Minibinder variants against the bacterial toxin HicA

Target, HicA: MSKFEKLIKKILNGSSDANIEFDELVNLLHRLGFDERQRGTSHKIFFKDGVAEMINIQPIGSKAKPYQVKQVREIINKYKLND

Starting binder: SLEEGEARVQQFTDRLQESALKSINASIEKAYYAAPKSDRRAVYKPHREQMIDASEEFDKLKEKLLKEVRAAN

A model of the two together, with the target as the first chain:
């Protein structure tokens, strides 16, 4: 199983939301086809054709914030992006 | 303790930010599906500025509250 597939499963499981590396979440969003729009130093905003919502994430230390991991999981499930 | 106070500030500001981002995305979704498919990418730009502004205001609030916790400890 690839690192990408392992990360998606970890996120969809929902038991590790406080332990997701921020840079890995960014890479996952790029691999899922989201475009990143640069905005200063603290926030990254992502969008994808076919997905109404935008994803706004920022790190806490090296990690993603748990509620932002939850938001990403909800969008993956809503749009079936894990195919 | 200082650590407990800082954690509570982060939890509080995260809840406010989560709620605000959900509200913004609800507005985006409404505008997105009201637009013709060819215009849907254009929906993101005005709402992106709203999302940036909200995020900056929550960062300012968090820093203010952290200063208060640190001064009290």
């Amino acid at each position: 199983m690839s690192k990408f597939e392992k990360l998606i499963k970890k996120i969809l499981n929902g038991s590790s939301d406080a332990n997701i590396e921020f840079d890995e979440l960014v890479n996952l969003l790029h691999r899922l086809g989201f475009d990143e729009r640069q905005r200063g130093t603290s926030h990254k905003i992502f969008f994808k054709d076919g997905v109404a919502e935008m994803i706004n994430i920022q790190p806490i230390g090296s990690k993603a914030k748990p509620y932002q991991v939850k938001q990403v999981r909800e969008i993956i499930n809503k749009y079936k992006l894990n195919d | 303790s200082l650590e407990e106070g800082e954690a509570r500030v982060q939890q509080f500001t995260d809840r406010l930010q989560e709620s605000a981002l959900k509200s913004i995305n609800a507005s985006i979704e409404k505008a997105y599906y009201a637009a013709p498919k060819s215009d849907r990418r254009a929906v993101y730009k005005p709402h992106r500025e709203q999302m940036i502004d909200a995020s900056e205001e929550f960062d300012k609030l968090k820093e203010k509250l952290l200063k208060e916790v640190r001064a009290a400890n």

Every structure and every effect on binding described here comes from computation, not from an experiment.

1. The starting binder is the first incumbent, the design to beat. Its Asn25, in helix 1, rests against target Glu53 and hydrogen-bonds to the backbone of target Met54. What happens to predicted binding with N25H?

Result: It gets much weaker, and Asn25 stays. His25 keeps both contacts, but binder Gln10 loses touch with target Ile60, and binder Leu21 with target Asn56. The bulkier ring may disturb how the rest of the helix sits.

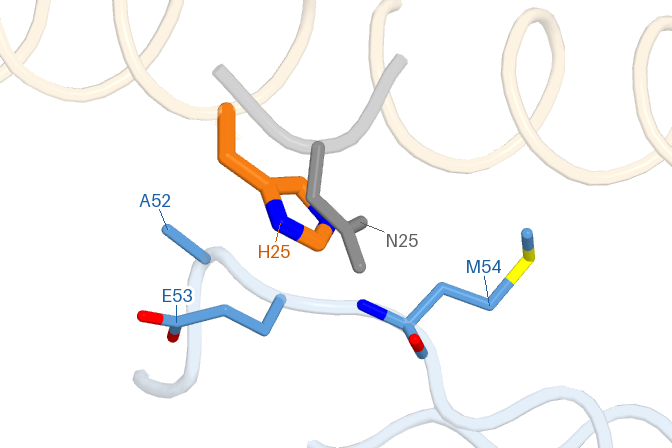
N25H, with the old side chain in gray, the new one in orange, and target Ala52, Glu53 and Met54 in blue. Dashes in these pictures mark polar contacts in a single prediction; the text follows the consensus of the predictions, so the two can differ.

2. Binder His47, in helix 2, only grazes target Met54. Is the H47F candidate predicted to bind less or more avidly than the incumbent?

Result: About equally avidly, so His47 stays. Phe47 also makes little contact with target Met54. A few contacts elsewhere lapse, but this position probably lies too far toward the edge of the interface for a more hydrophobic ring to help.

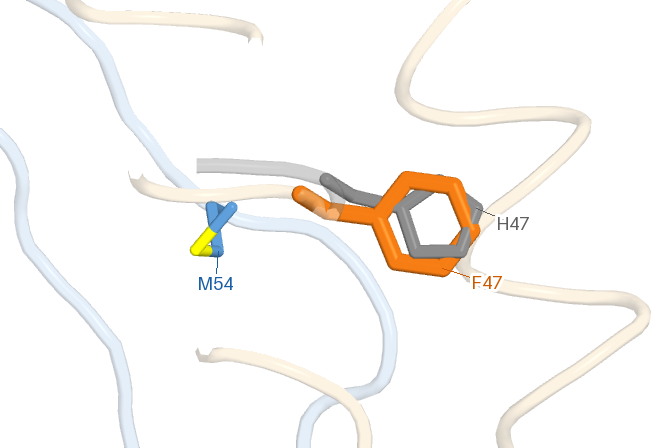
H47F, shown with target Met54.

3. Binder Leu21, in helix 1, lies against target Asn56. Would the L21N candidate be preferred over the incumbent for engaging the target?

Result: Yes, it is predicted to bind far better and becomes the incumbent. Asn21 stays against target Asn56 and adds a hydrogen bond to it. Binder Gln17 moves from target Tyr67 to target His43, binder Arg48 reaches target Phe47, and binder Lys22 no longer sits near the like charge of target Lys70. The likely reason for the gain is that an amide can satisfy a polar partner where leucine cannot, though the rearrangements may contribute.

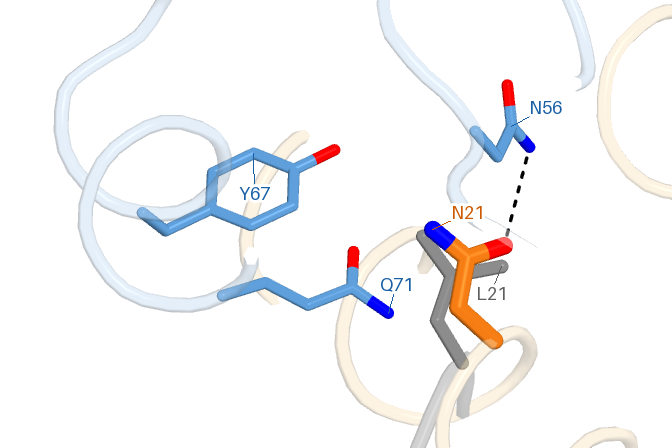
L21N, shown with target Asn56, Tyr67 and Gln71.

4. Binder Ile28, in helix 1, touches target Met54. What happens to predicted binding if we add I28L?

Result: It improves, and the candidate carrying L21N + I28L becomes the incumbent. Leu28 touches target Ala52 and Glu53 as well as Met54, while binder Tyr44 gains contact with target Asp49 and a hydrogen bond to the backbone of target Gly50. Leucine branches farther from the backbone than isoleucine, which probably fits the same hydrophobic volume more closely to this stretch.

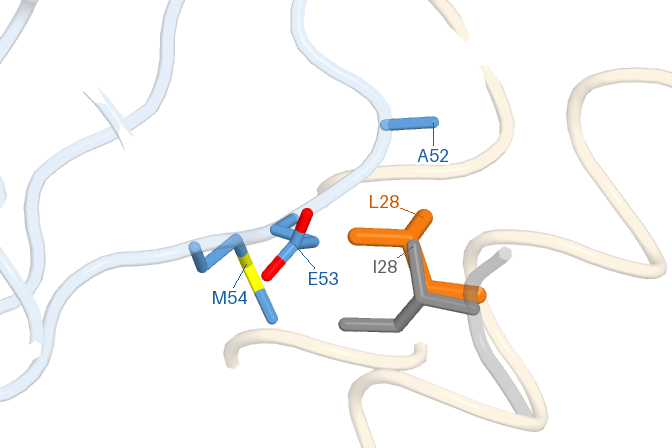
I28L, shown with target Ala52, Glu53 and Met54.

5. Binder Asn25 still touches target Glu53 and bonds to the backbone of target Met54. Is the N25Y candidate expected to bind less or more avidly than the incumbent?

Result: Far less avidly, so the change is dropped. Tyr25 hydrogen-bonds to the backbones of target Met54 and Asn56 and touches target Met54 and Gln71. However, it leaves target Glu53, and binder Arg48 loses target Met54. As with histidine, a ring may be too bulky here, whatever new bonds it makes.

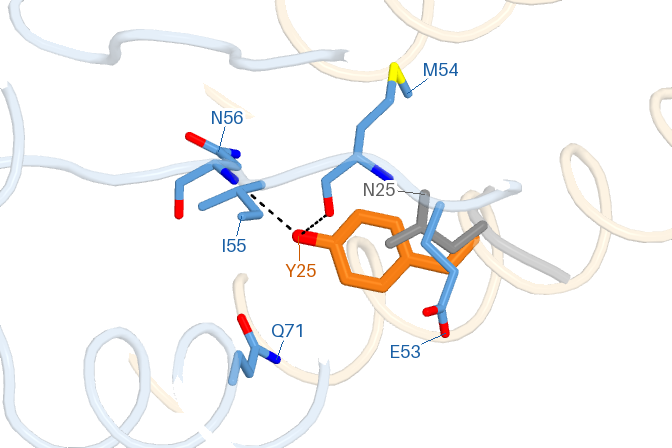
N25Y, shown with target Glu53, Met54, Ile55, Asn56 and Gln71.

6. Binder Arg48, in helix 2, lies against target Ile45, Phe47, Met54 and the similarly charged Arg37. Would R48M be preferred over the incumbent?

Result: No; neither is predicted to bind better, and Arg48 stays. Met48 touches the same residues without the charge conflict, while binder Arg41 loses its salt bridge to target Asp49. Arginine's hydrocarbon stem seems to do the useful work, which methionine can also do.

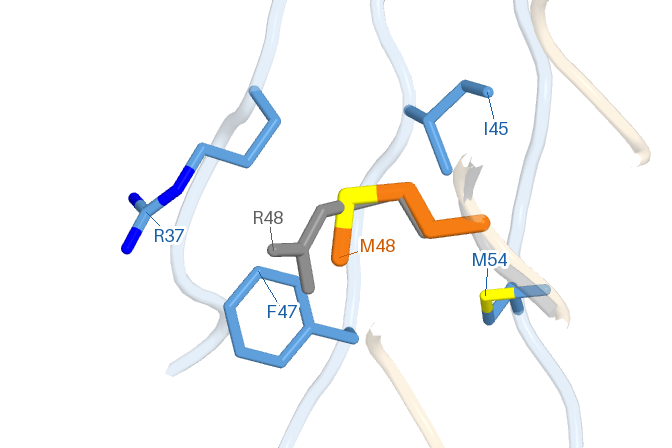
R48M, shown with target Arg37, Ile45, Phe47 and Met54.

7. Binder Ile52, in helix 2, contacts target Arg39 and Ile45. What happens to modelled binding with I52N?

Result: It is roughly unchanged, and the incumbent stands. Asn52 reaches the same target residues, which suggests that this position does not strictly need a hydrophobic side chain.

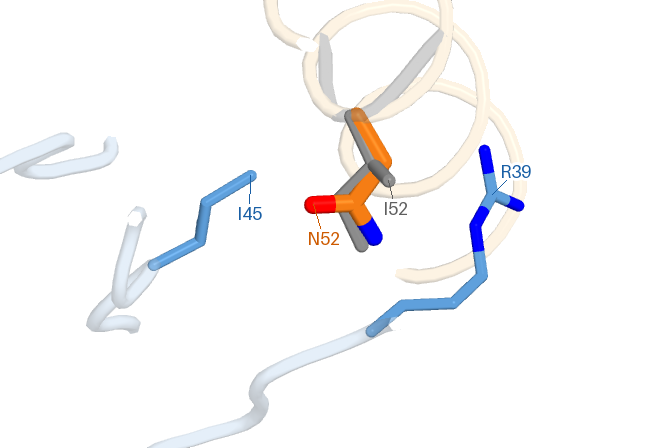
I52N, shown with target Arg39 and Ile45.

8. Binder Arg41, in helix 2, touches target Asp49 and forms a salt bridge with it. Is R41S predicted to bind less or more avidly than the incumbent?

Result: About equally avidly, so Arg41 stays. Ser41 scarcely reaches target Asp49, and the bridge is gone. The charge pair may be worth little because water competes for both partners.

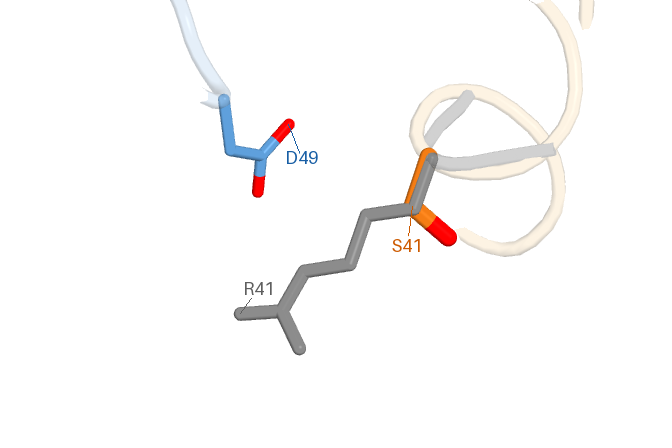
R41S, shown with target Asp49.

9. Binder Ser55, in helix 2, sits against target His43 and hydrogen-bonds to target Asn56. Would the S55V candidate be preferred over the incumbent?

Result: No, the incumbent is predicted to bind far better and is kept. Val55 touches target Ile45, Met54 and Asn56, but the binder shifts on the target. Serine's hydrogen bond disappears, as does the one from binder Asn21 to target Asn56. Valine lacks a hydroxyl and its branching probably crowds this polar site, a cost that new contacts elsewhere do not repay.

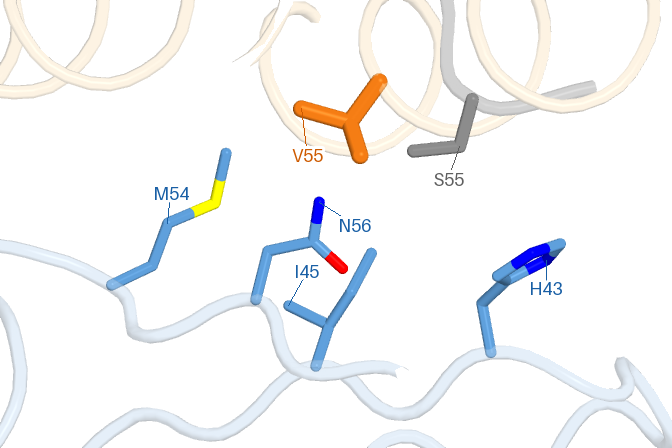
S55V, shown with target His43, Ile45, Met54 and Asn56.

10. Binder Arg48 spans target Ile45, Phe47 and Met54 and meets the positive charge of target Arg37. What happens to predicted binding with R48I?

Result: Very little, and the change is not carried forward. Ile48 keeps all those neighbors, and binder His47 settles against target Met54. As with methionine, removing the charge brings no gain, so the repulsion appears to be minor.

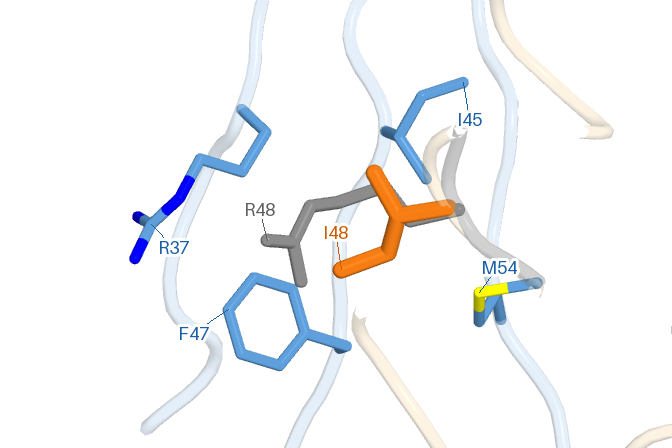
R48I, shown with target Arg37, Ile45, Phe47 and Met54.

11. Binder Glu18, in helix 1, leans on target Tyr67. Is the E18I candidate expected to bind less or more avidly than the incumbent?

Result: About as avidly, so Glu18 stays. Ile18 still touches target Tyr67. Among the shifts elsewhere, binder Asp59 reaches target Thr41 and binder Glu29 loses its salt bridge to target Lys78. The contact with the tyrosine apparently needs no negative charge.

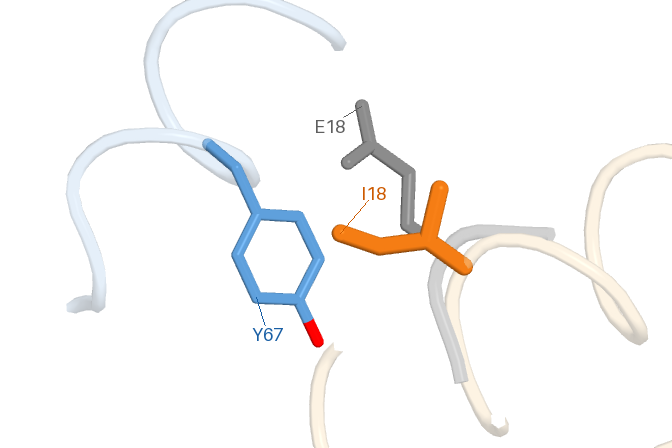
E18I, shown with target Tyr67.

12. Binder Tyr44, in helix 2, contacts target Phe47 and Asp49 and hydrogen-bonds to the target's loop backbone at Lys48, Gly50 and Val51. Would Y44E be preferred over the incumbent?

Result: No, the incumbent is predicted to bind better and remains. Glu44 only brushes target Phe47 and loses the loop bonds, and binder Leu28, Arg48 and Ile52 each lose a contact. A carboxylate is probably a poor cover for this hydrophobic spot, especially near the acidic target Asp49.

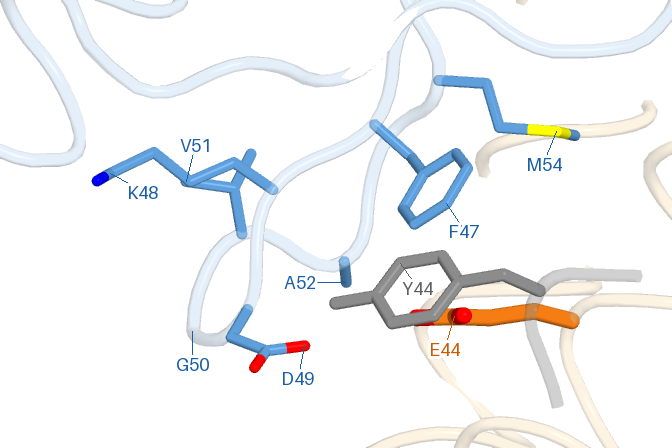
Y44E, shown with target Phe47, Lys48, Asp49, Gly50, Val51, Ala52 and Met54.

13. Binder Tyr44 offers a ring to target Phe47 and a hydroxyl to the neighboring target loop. What happens to predicted binding with Y44F, which removes the hydroxyl?

Result: It stays roughly the same, and Tyr44 is kept. Phe44 makes none of the loop hydrogen bonds but lies against target Phe47, Lys48, Asp49 and Met54. Nonpolar contact thus seems sufficient here.

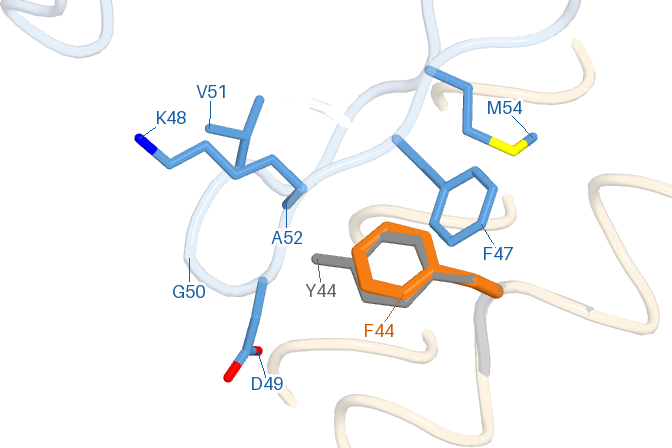
Y44F, shown with target Phe47 through Ala52 and Met54.

14. Y44M swaps binder Tyr44, which touches target Phe47 and Asp49, for a flexible nonpolar chain. Is this candidate predicted to bind less or more avidly than the incumbent?

Result: About equally avidly, so the incumbent holds. Met44 contacts target Phe47 and Met54, and binder Glu49 gains salt bridges to target Arg37 and Arg39. Taken with the glutamate and phenylalanine candidates, this suggests that the position needs hydrophobic bulk, aromatic or not.

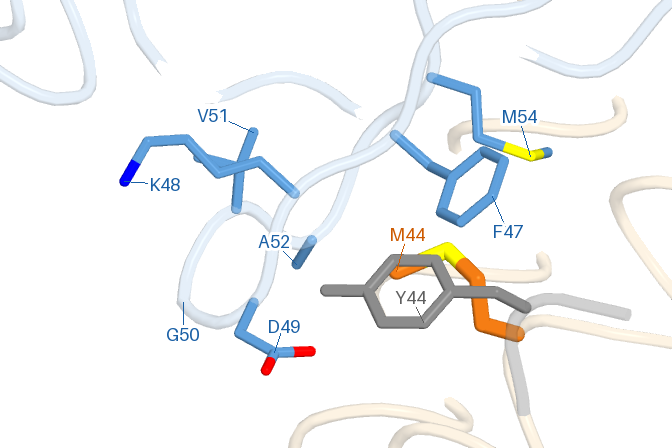
Y44M, shown with target Phe47 through Ala52 and Met54.

15. Binder Tyr33, in helix 1, rests on target Ala52. Would the Y33Q candidate be preferred over the incumbent?

Result: No; neither has a predicted edge, and Tyr33 stays. Gln33 hardly meets target Ala52, and the bridge from binder Arg41 to target Asp49 lapses. This tyrosine's contact appears to be peripheral.

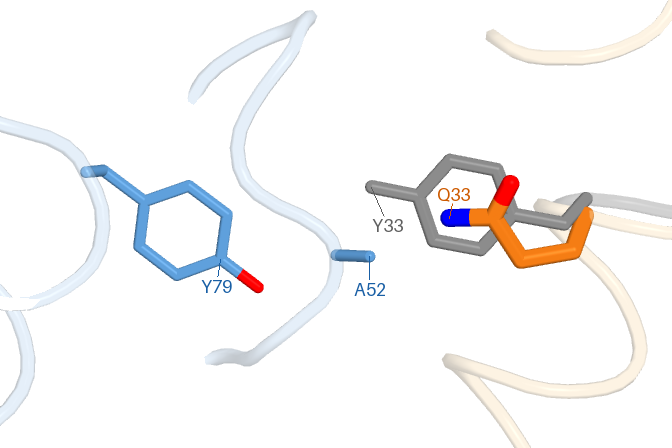
Y33Q, shown with target Ala52 and Tyr79.

16. Binder Gln10, in helix 1, touches target Ile60. What happens to computed binding with Q10H?

Result: Nothing much, and Gln10 stays. His10 has no lasting contact with the target, and binder Lys62 comes near the like charge of target Lys65. The contact with target Ile60 seems dispensable, so its loss alone is unlikely to explain the N25H and S55V outcomes.

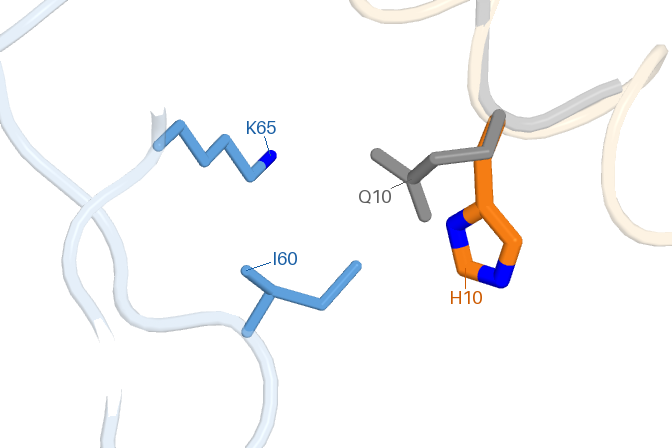
Q10H, shown with target Ile60 and Lys65.

17. Binder Glu56, in helix 2, forms a salt bridge with target Arg39 and touches target Thr41. Is E56Q expected to bind less or more avidly than the incumbent?

Result: About equally avidly, so Glu56 stays. Gln56 still touches target Thr41 and trades the bridge for a hydrogen bond to the backbone of target Arg39. One polar contact may replace the other, or neither may count for much.

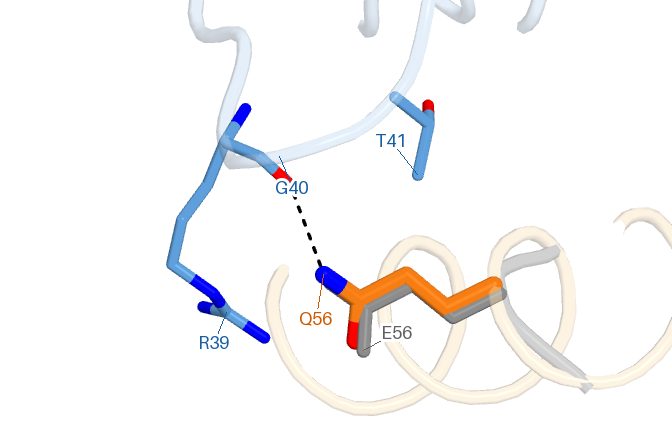
E56Q, shown with target Arg39, Gly40 and Thr41.

18. Binder Ile52 lies against target Arg39 and Ile45. Would the I52L candidate be preferred over the incumbent?

Result: No; their predicted binding is about equal, and Ile52 stays. Leu52 keeps the same partners, as asparagine does. Unlike at binder position 28, moving the branch adds no contact, which may be why it adds no benefit.

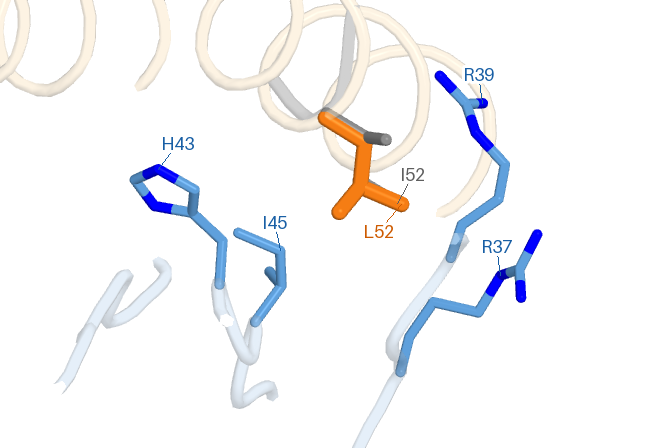
I52L, shown with target Arg37, Arg39, His43 and Ile45.

19. Binder Glu18 touches target Tyr67. What happens to predicted binding if E18D shortens the side chain?

Result: It is roughly unchanged, and the incumbent stands. Asp18 keeps that contact and adds a hydrogen bond to target Gln71, to no evident advantage. Since isoleucine serves equally, the position seems tolerant of both length and charge.

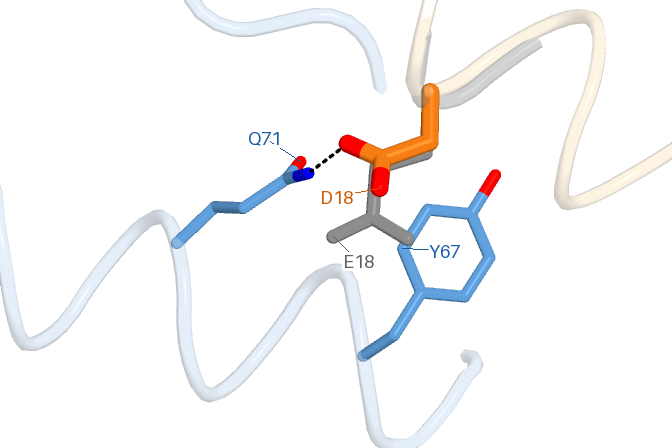
E18D, shown with target Tyr67 and Gln71.

The best design overall carries L21N + I28L and is predicted to bind far better than the starting binder, with a confidently modelled interface.

Final binder: SLEEGEARVQQFTDRLQESANKSINASLEKAYYAAPKSDRRAVYKPHREQMIDASEEFDKLKEKLLKEVRAAN

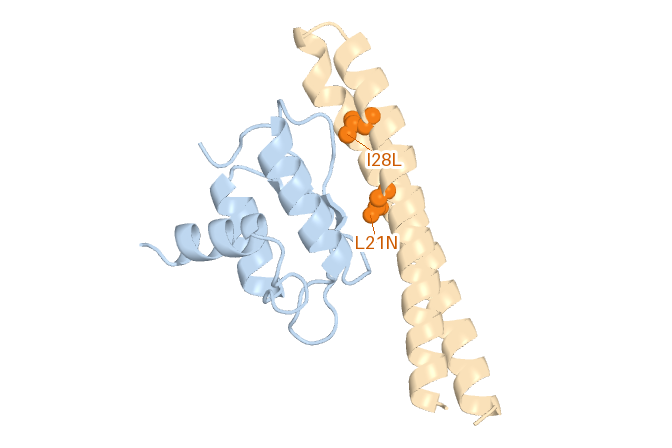
The whole final complex, with the target in pale blue, the binder in pale orange and the side chains changed by L21N + I28L as orange spheres.

The predictions favor a binder that meets HicA's Asn56 with compact hydrogen-bonding side chains from both helices: asparagine at binder position 21 and serine at 55. Leucine at 21 and valine at 55 each fare far worse. Along target Ala52 to Met54, they favor binder Leu28 over isoleucine, and binder Asn25 for reaching the backbone, where the rings of histidine and tyrosine are best avoided. Against target Phe47, they favor a large, mostly nonpolar side chain at binder position 44: tyrosine, phenylalanine or methionine, but not glutamate.

Binder positions 10, 18, 33, 41, 47, 48, 52 and 56 tolerate the single changes tried, including those that remove a salt bridge or a charge conflict. Predicted binding to this target depends more on a close polar fit around its Asn56 and well-shaped hydrophobic cover over its Phe47 and Met54.